The target was the DUF2171 domain-containing protein from Kocuria, and the starting binder was a nanobody; residues in each were numbered sequentially along the chain shown.

Target sequence: MSGYTPGERREHHRTLHTAREVTADHTGHLVSVATTDRTSRGFLQAVATDGDFVRLDLQVRDGRVLPVWVQQDTAVLVHRTRQQDNRKDRT

Starting nanobody sequence: QVQLQESGGGLVQAGGSLRLSCAASGSVSSSRLTTWYRQAPGKQREWVATMLSSGGTEYASSVEGRFTLSRDNAKNTVYLQMNSLKPEDTAVYYCNLMQRGSSYWGQGTQVTVSS

Predicted complex (target, then binder):
């Protein structure tokens, strides 16, 4: 098991995908995608395709889920950070 | 190169209707998405509706049932029919056209809905 450094996995890690490679397995992860006019970031809720285009449904900080349409070759960073369960306090 | 021109904005009373146009000229691809956004003063740009390359449509929940997209492929034009307008629909409306390798923005058209 030599060749790895313990502790480095405590930092958030990112993997680079094209939008085409984003699947339902990535739901719940924080994703970042840069378009020509902005960077969009949120927890991935769903992904859909239309021809050469991909819709990423991202939950943003205020809880809304916003669609972000990108070209299928657009770079998408999938972070290891997962959406926490925001269940209500037990009452 | 593609140029976009929005038109059809104006002043209308609450409950009224407007039809916005997003006319594209130049090297327009048959495989494209056209999206309407809007931005009110002091607020962030908001997604409104998307015409998919297939001709399908998707709407923000705040406008669904009141706004309808349509497309005239011969004129490379996407329309946004806005019915039952409310003062909160007041904004500059922008269209974006995305096609392989390229994304283009129009200059915007003002929509003002008075109560």

Every structure and every binding outcome described here was computed by a model, and none was measured at the bench.

The first mutant carried a single mutation in CDR1, Leu33Val. It underperformed the parent, here the starting nanobody, in silico. In the parent, Leu33 lay against the target's Phe53 and Trp69, a nonpolar contact between an aliphatic side chain and two aromatic rings. The model did not place Val33 reliably enough for its contacts to be read. Valine is also nonpolar but smaller, so a poorer fill of the space beside those rings may explain the result. The parent was kept unchanged.

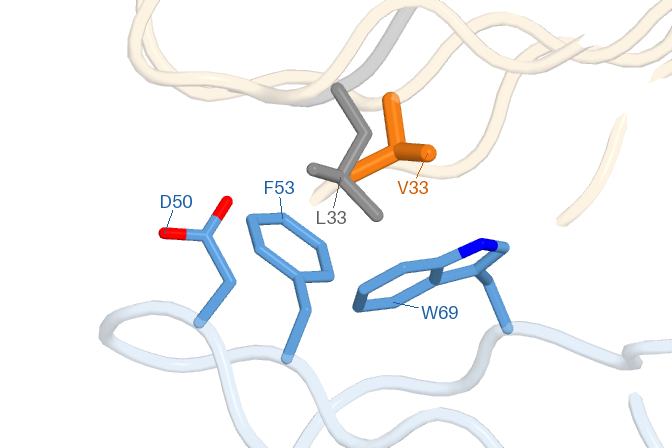
Close-up of Leu33Val with target residues Asp50, Phe53 and Trp69 in blue, the old side chain in gray and the new one in orange. These views use one predicted model apiece and draw its polar contacts as dashes; the text counts only contacts that most of the models share.

The next mutant combined Leu33Arg in CDR1 with Leu52Gly in CDR2. The pair was expected to reduce affinity relative to the same parent. Leu33 had touched the target's Phe53 and Trp69, and Leu52 had also rested on Trp69. Neither replacement was positioned with confidence. One mutation put a positive charge where a nonpolar side chain had been, and the other removed a side chain altogether; both plausibly weakened the greasy contact with Trp69, but the mutant could not show which mattered more.

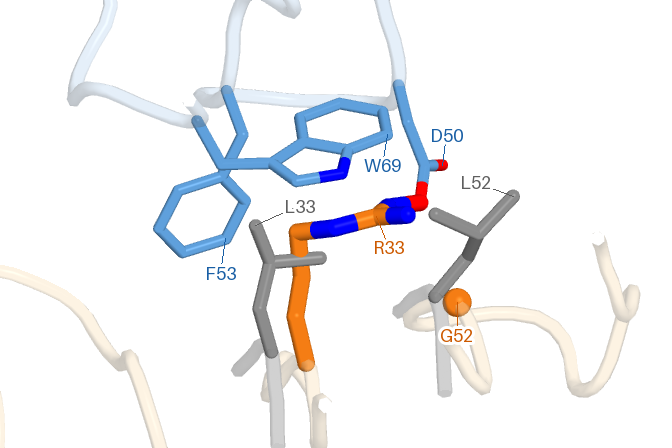
Close-up of Leu33Arg and Leu52Gly, with target residues Asp50, Phe53 and Trp69.

Two CDR2 mutations followed together, Ser53Thr and Thr57Ala. This mutant outperformed the parent in silico. Ser53 of the binder had made two hydrogen bonds to the target's Asp50, one from its backbone and one from its side chain. Thr53 kept both and also came into contact with Asp50 and the target's Phe53. Threonine retains serine's hydroxyl and adds a methyl group, which probably supplied the extra contact. Residue 57 had no steady contact with the target before or after, so any contribution from Thr57Ala stayed unresolved. Elsewhere, Leu52 gained a contact with Asp50. Both mutations were carried forward into the new parent.

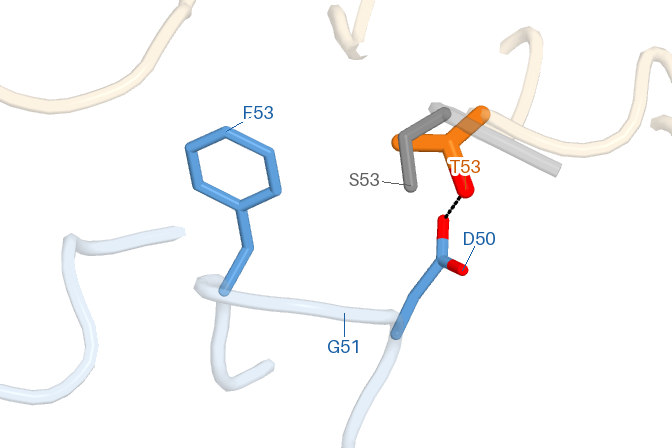
Close-up of Ser53Thr, from the mutant that also carried Thr57Ala, with target residues Asp50, Gly51 and Phe53.

In CDR3, Met98Leu was then tried alone. The mutant underperformed its parent in silico. Met98 had spread over four target residues: Phe53, Trp69, Val70 and Gln71. Leu98 held on to the first three and lost Gln71. Both side chains are nonpolar, but methionine is longer and unbranched, so the likeliest reason is that leucine did not reach as far. Met98 stayed in the parent.

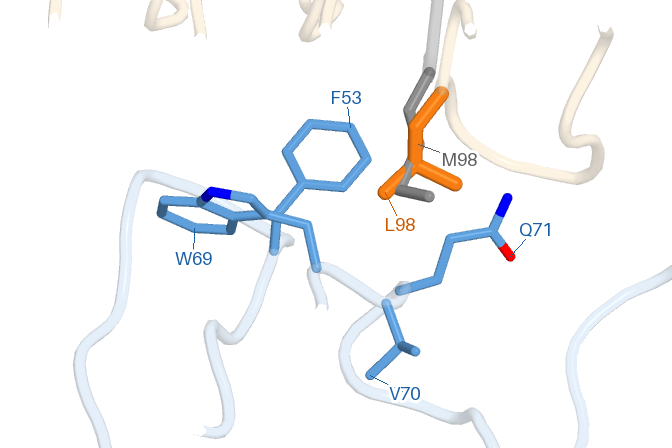
Close-up of Met98Leu with target residues Phe53, Trp69, Val70 and Gln71.

A double CDR1 mutant came next, with Ser31Leu and Leu33Tyr. It was expected to reduce affinity by a large margin. Ser31 had only grazed the target's Phe53, whereas Leu33 sat firmly against Phe53 and Trp69. The model gave no dependable position for either new side chain. Tyrosine is bulkier than leucine and carries a polar hydroxyl, so it may have suited the space beside the two rings poorly, though the share owed to Ser31Leu could not be separated. The parent was again unchanged.

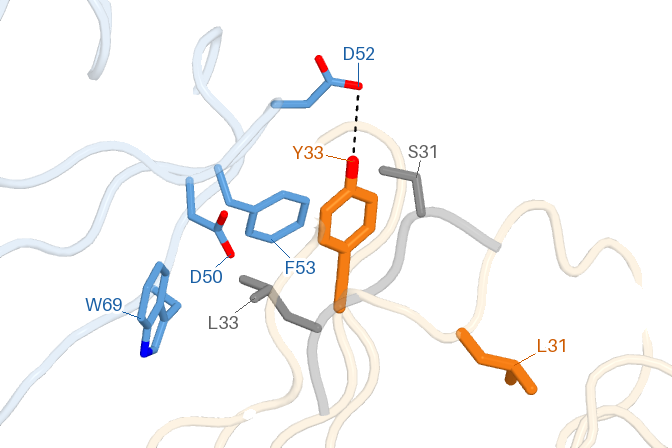
Close-up of Ser31Leu and Leu33Tyr with target residues Asp50, Asp52, Phe53 and Trp69.

Thr50Ile, a single mutation in CDR2, was the next change. In silico, this mutant fell below the parent. Thr50 had both touched the target's Trp69 and formed a hydrogen bond to it. Ile50 still touched the ring but made no hydrogen bond, as expected of a side chain with only carbon and hydrogen. Two neighboring contacts also disappeared: Leu52 with Asp50, and Met98 with Trp69. The loss of polar pairing at Trp69 is a reasonable explanation. Thr50 was retained.

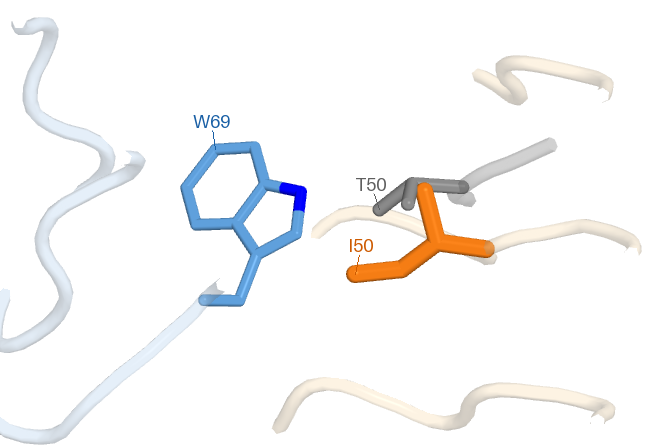
Close-up of Thr50Ile with the target's Trp69.

The mutation Ser102Pro, late in CDR3, was tested by itself. The mutant was expected to reduce affinity. Ser102 had used its backbone to hydrogen-bond the target's Gln71, and Pro102 kept no steady contact with the target. Proline's ring restricts the backbone, which may be why this backbone-made contact was lost. The parent kept Ser102.

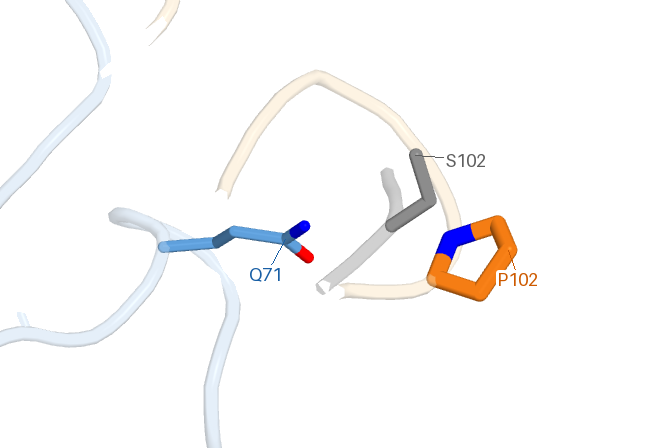
Close-up of Ser102Pro with the target's Gln71.

Another CDR3 mutant joined Gly101Arg to Ser103Asp. It outperformed the parent in silico. Gly101 had made a backbone hydrogen bond to the target's Gln71; Arg101 gave that up and merely brushed the same residue. Ser103 had made no steady contact, while Asp103 both touched the target's Thr36 and hydrogen-bonded to it. In CDR1, Ser31 also picked up a hydrogen bond to the target's Asp52. The new polar pairing at Thr36 may have outweighed the loss at Gln71, but the two mutations were not tested apart. Both passed into the new parent, alongside Thr53 and Ala57.

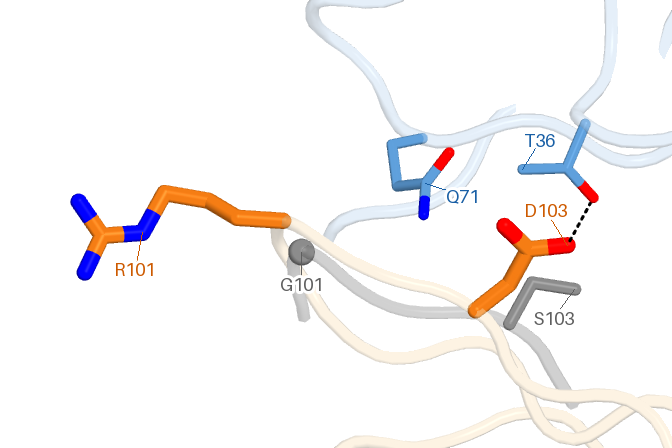
Close-up of Gly101Arg and Ser103Asp with target residues Thr36 and Gln71.

Ser31Phe in CDR1 was then paired with Met98Leu in CDR3. The mutant underperformed the parent in silico. Ser31 had hydrogen-bonded to the target's Asp52; Phe31 gave up that bond for broad contact with Gly51, Asp52 and Phe53. Leu98 once more touched Phe53, Trp69 and Val70 but not Gln71. Farther off, Arg45 lost its salt bridge with the target's Asp37, and Gln99 lost its backbone hydrogen bond to Gln71, while Tyr37 gained contacts with Leu66 and Trp69. The lost polar contacts may have cost more than the added ring surface returned, but the pair left the blame undivided.

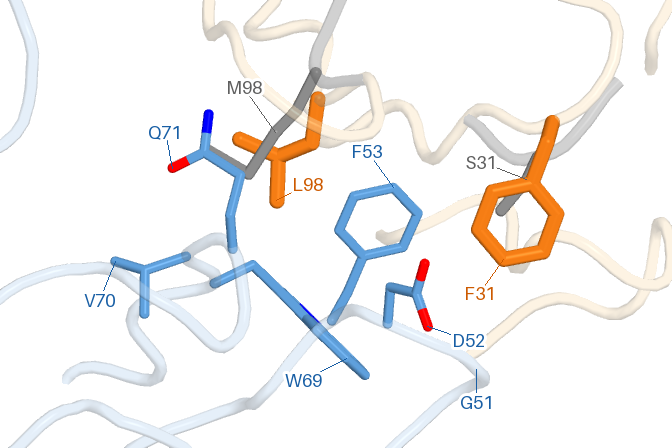
Close-up of Ser31Phe and Met98Leu with target residues Gly51, Asp52, Phe53, Trp69, Val70 and Gln71.

The next mutant reversed or introduced charge at two places: Leu33Asp in CDR1 and Glu58Lys in CDR2. A large reduction in affinity was expected. Leu33 had rested on the target's Phe53 and Trp69, and Glu58 had formed a salt bridge with Arg55 as well as a hydrogen bond to Trp69. Neither new residue was placed with confidence. Lysine has the same charge as Arg55, so the old attraction would have become repulsion, and aspartate put a charge in a nonpolar contact. Either change could plausibly have done harm; their separate effects remained unknown.

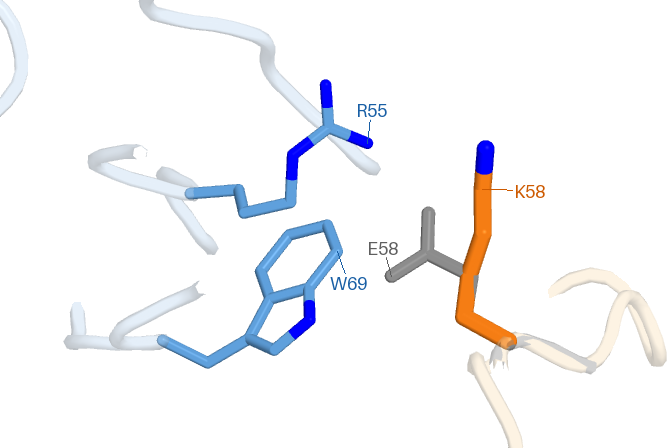
Close-up of Glu58Lys, from the mutant that also carried Leu33Asp, laid onto the earlier design's pose, with target residues Arg55 and Trp69.

Leu52Arg, in CDR2, was made on its own. This mutant, too, underperformed the parent in silico. Leu52 had lain on the target's Trp69; Arg52 left the ring and contacted Asp50 instead. Contacts with Asp52 were lost as well, namely the hydrogen bond from Ser31 and the touch of Arg100. Although arginine and Asp50 carry opposite charges, the model reported contact there and no salt bridge, so the exchange probably failed to repay the lost nonpolar contact. Leu52 stayed.

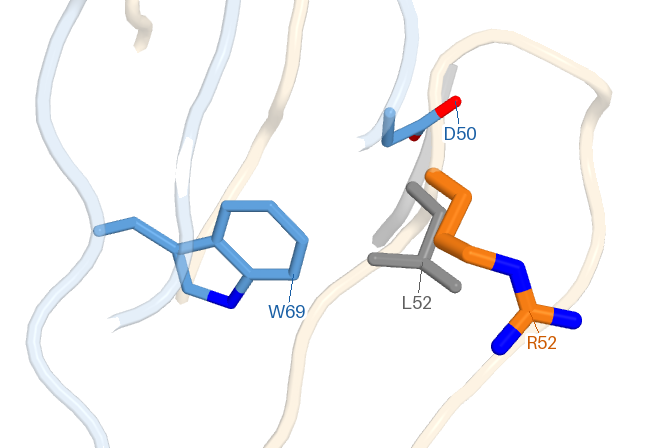
Close-up of Leu52Arg with target residues Asp50 and Trp69.

Ser31Phe was now examined without any companion. The mutant was expected to reduce affinity relative to the parent. The hydrogen bond between Ser31 and the target's Asp52 vanished, and Phe31 did little more than skim the target's Phe53. Phenylalanine has no polar group with which to replace serine's hydroxyl, which may account for the drop. Ser31 remained in the parent.

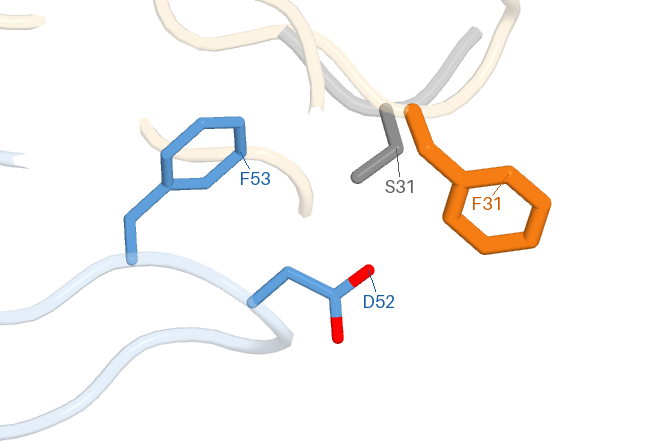
Close-up of Ser31Phe with target residues Asp52 and Phe53.

At the same CDR1 position, Ser31Tyr was tried alone. It outperformed the parent in silico. Where Ser31 had hydrogen-bonded to Asp52, the side chain of Tyr31 bonded to the backbone of that target residue and also lay against Asp52 and Phe53. Tyrosine joins an aromatic ring to a hydroxyl, so it could offer both kinds of contact, whereas serine lacks the ring and phenylalanine the hydroxyl. Thr50 regained a hydrogen bond to Trp69. Less favorably, Lys43 and Arg45 came near the target's like-charged Arg64 and Arg38, and Arg100 lost its packing against Asp52. Ser31Tyr was carried forward with the four earlier accepted mutations.

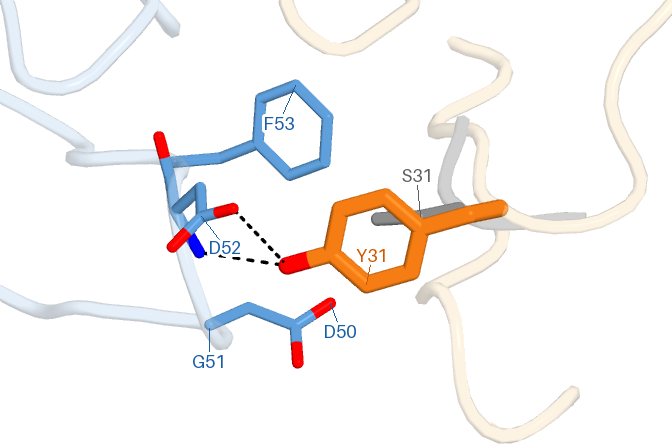
Close-up of Ser31Tyr with target residues Asp50, Gly51, Asp52 and Phe53.

With this new parent in place, Leu33Phe and Met98Leu were combined. The mutant was expected to reduce affinity strongly. Leu33 had touched the target's Phe53 and Trp69, and Met98 had covered those two plus Val70 and Gln71. Neither replacement had a dependable modeled position. Phenylalanine is nonpolar like leucine but larger and rigidly flat, so the result may reflect a poor fit rather than polarity; the accompanying Met98Leu prevented a firm assignment.

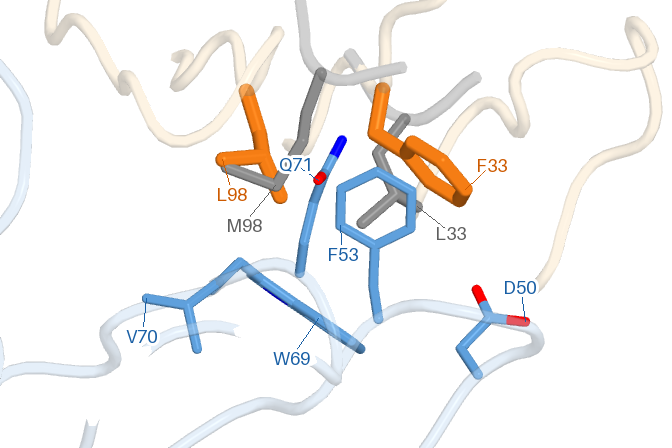
Close-up of Leu33Phe and Met98Leu with target residues Asp50, Phe53, Trp69, Val70 and Gln71.

Leu33Val was repeated as a single mutation in this later parent. It underperformed by a wide margin in silico. This time Val33 was placed clearly and still touched the target's Phe53 and Trp69, as Leu33 had. The differences lay around it: Met98 lost Trp69, Arg45 lost its salt bridge with Asp37, and Asp103 exchanged its packing on Thr36 for a hydrogen bond to that residue's backbone. Valine's smaller side chain may have supported the surrounding arrangement less well, although its own list of contacts did not show a deficit.

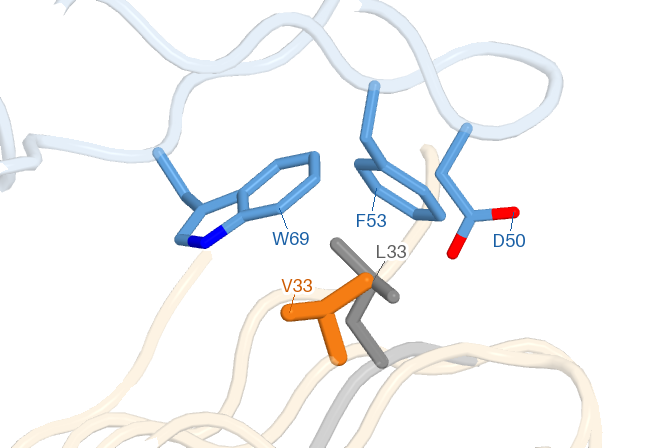
Close-up of Leu33Val in the later parent, with target residues Asp50, Phe53 and Trp69.

Leu33Pro in CDR1 and Leu52Ala in CDR2 were introduced together. The double mutant was expected to reduce affinity by a large amount. In the parent, Leu33 touched Phe53 and Trp69 of the target, and Leu52 touched Asp50 and Trp69. Both new residues were too uncertain in the model for their contacts to be described. Alanine offers much less nonpolar surface than leucine, and proline constrains the backbone, so both may have contributed.

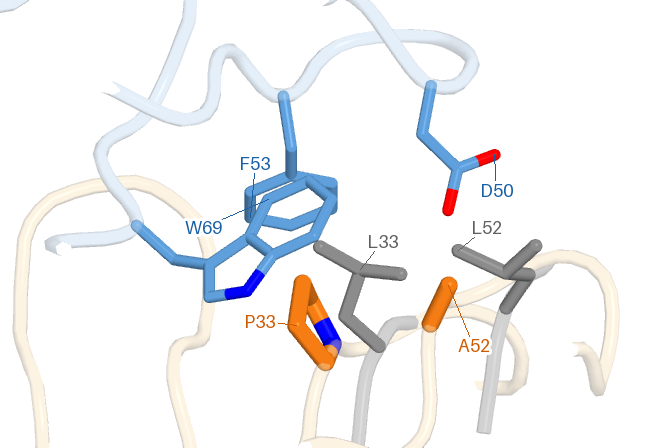
Close-up of Leu33Pro and Leu52Ala with target residues Asp50, Phe53 and Trp69.

Two CDR2 positions were changed in the following mutant, Thr50Ile and Leu52Pro. In silico it fell far short of the parent. Thr50 had hydrogen-bonded to the target's Trp69 while touching it, and Leu52 had rested on Trp69 and Asp50. No reliable placement emerged for Ile50 or Pro52. Isoleucine could not supply the hydrogen bond from its side chain, and proline may have disturbed the loop, but the result belonged to the pair.

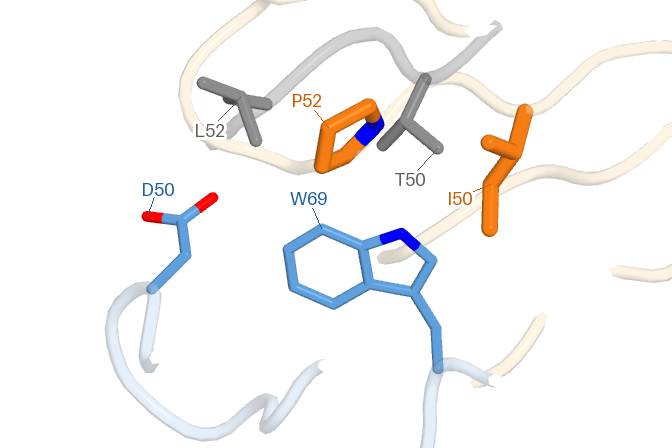
Close-up of Thr50Ile and Leu52Pro with target residues Asp50 and Trp69.

Leu33Ile was next combined with Leu52Ala. The mutant underperformed the parent by a large margin in silico. Ile33 preserved the contacts with the target's Phe53 and Trp69, but Ala52 lost Trp69 and only just met Asp50. The hydrogen bond from Thr50 to Trp69 also went missing, while Arg101 gained a backbone hydrogen bond to Gln71. Alanine's short side chain offers a likely partial explanation, with the effect of Leu33Ile still unseparated.

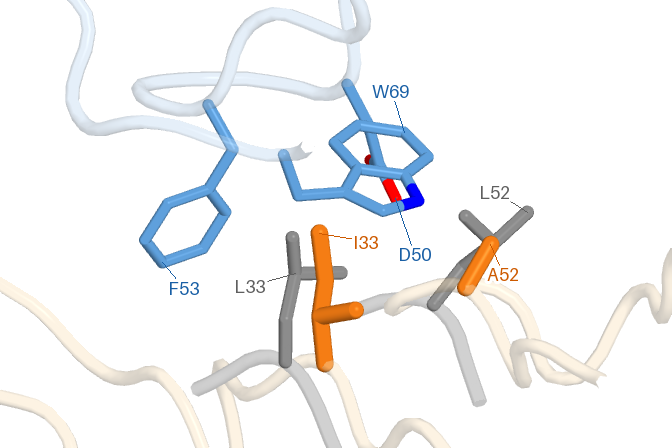
Close-up of Leu33Ile and Leu52Ala with target residues Asp50, Phe53 and Trp69.

Leu33Ile then appeared with a larger partner, Leu52Phe. This mutant was likewise expected to reduce affinity greatly. Ile33 touched Phe53 and Trp69 and added Asp50; Phe52 kept Trp69 but lost Asp50. Around them, Thr50 lost its hydrogen bond to Trp69, Met98 lost its contact with that ring, and Arg45 lost its salt bridge with Asp37. The new side chains stayed nonpolar, so polarity alone could not explain the drop; the altered shapes may have disturbed their neighbors. The parent was left as it stood.

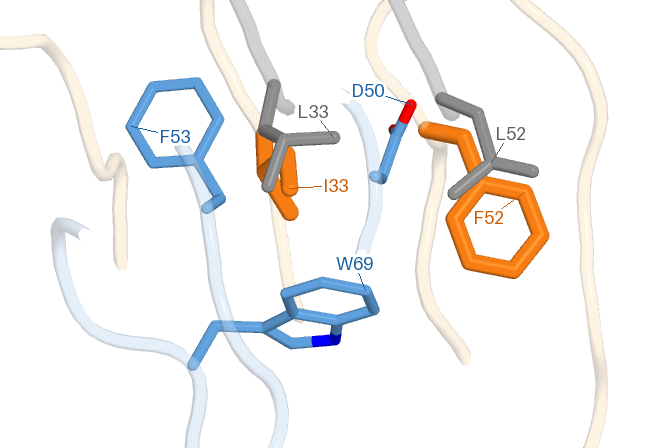
Close-up of Leu33Ile and Leu52Phe with target residues Asp50, Phe53 and Trp69.

The overall best design was therefore the parent carrying Ser31Tyr, Ser53Thr, Thr57Ala, Gly101Arg and Ser103Asp. It outperformed the starting nanobody by a large margin in silico, with moderate confidence in its modeled interface.

Final nanobody sequence: QVQLQESGGGLVQAGGSLRLSCAASGSVSSYRLTTWYRQAPGKQREWVATMLTSGGAEYASSVEGRFTLSRDNAKNTVYLQMNSLKPEDTAVYYCNLMQRRSDYWGQGTQVTVSS

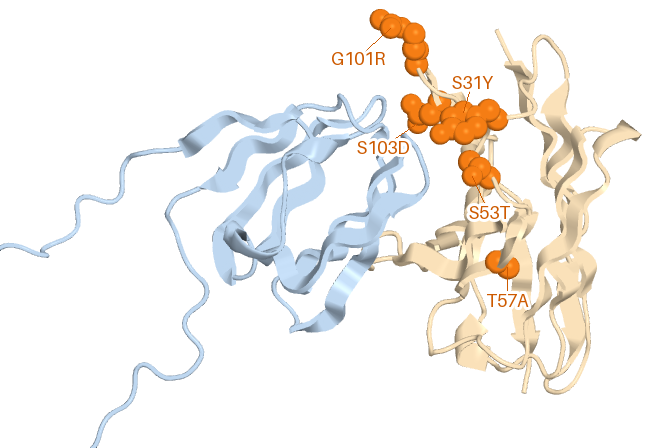
The whole final complex, with the target in pale blue, the binder in pale orange, and the side chains that differ from the start shown as orange spheres.

Taken together, the predictions favored a nonpolar center built around the target's Trp69 and Phe53. At binder position 33 they favored leucine: valine alone underperformed twice, and every mutant with another residue there also fell short, though always with a second mutation. Leucine was likewise favored at 52, where arginine failed alone and glycine, alanine, proline and phenylalanine failed in combinations. At 98, methionine was preferred to leucine, whose modeled contacts missed Gln71 whenever they could be read. These positions called for the right shape as well as a nonpolar character.

Around that center, the predictions favored well-matched polar groups. Threonine at 50 could touch Trp69 and hydrogen-bond to it, which isoleucine could not. Tyrosine at 31 joined ring contact with a hydrogen bond near Asp52, and outperformed both serine and phenylalanine. Threonine at 53 appeared useful beside Asp50 and Phe53, as did aspartate at 103 beside Thr36, but each arrived with another mutation and could not be credited alone. Ser102 was best left able to make its backbone contact with Gln71, so proline was to be avoided there.

Charge was best matched to the target. Glu58 faced Arg55, Arg100 faced Asp52, and Arg45 faced Asp37, all as modeled salt bridges; only Glu58 was mutated, and its reversal to lysine was tested together with Leu33Asp. The cautious advice was to keep these pairings, to avoid placing charge against Trp69, and to watch the crowding of Lys43 and Arg45 near the target's own arginines.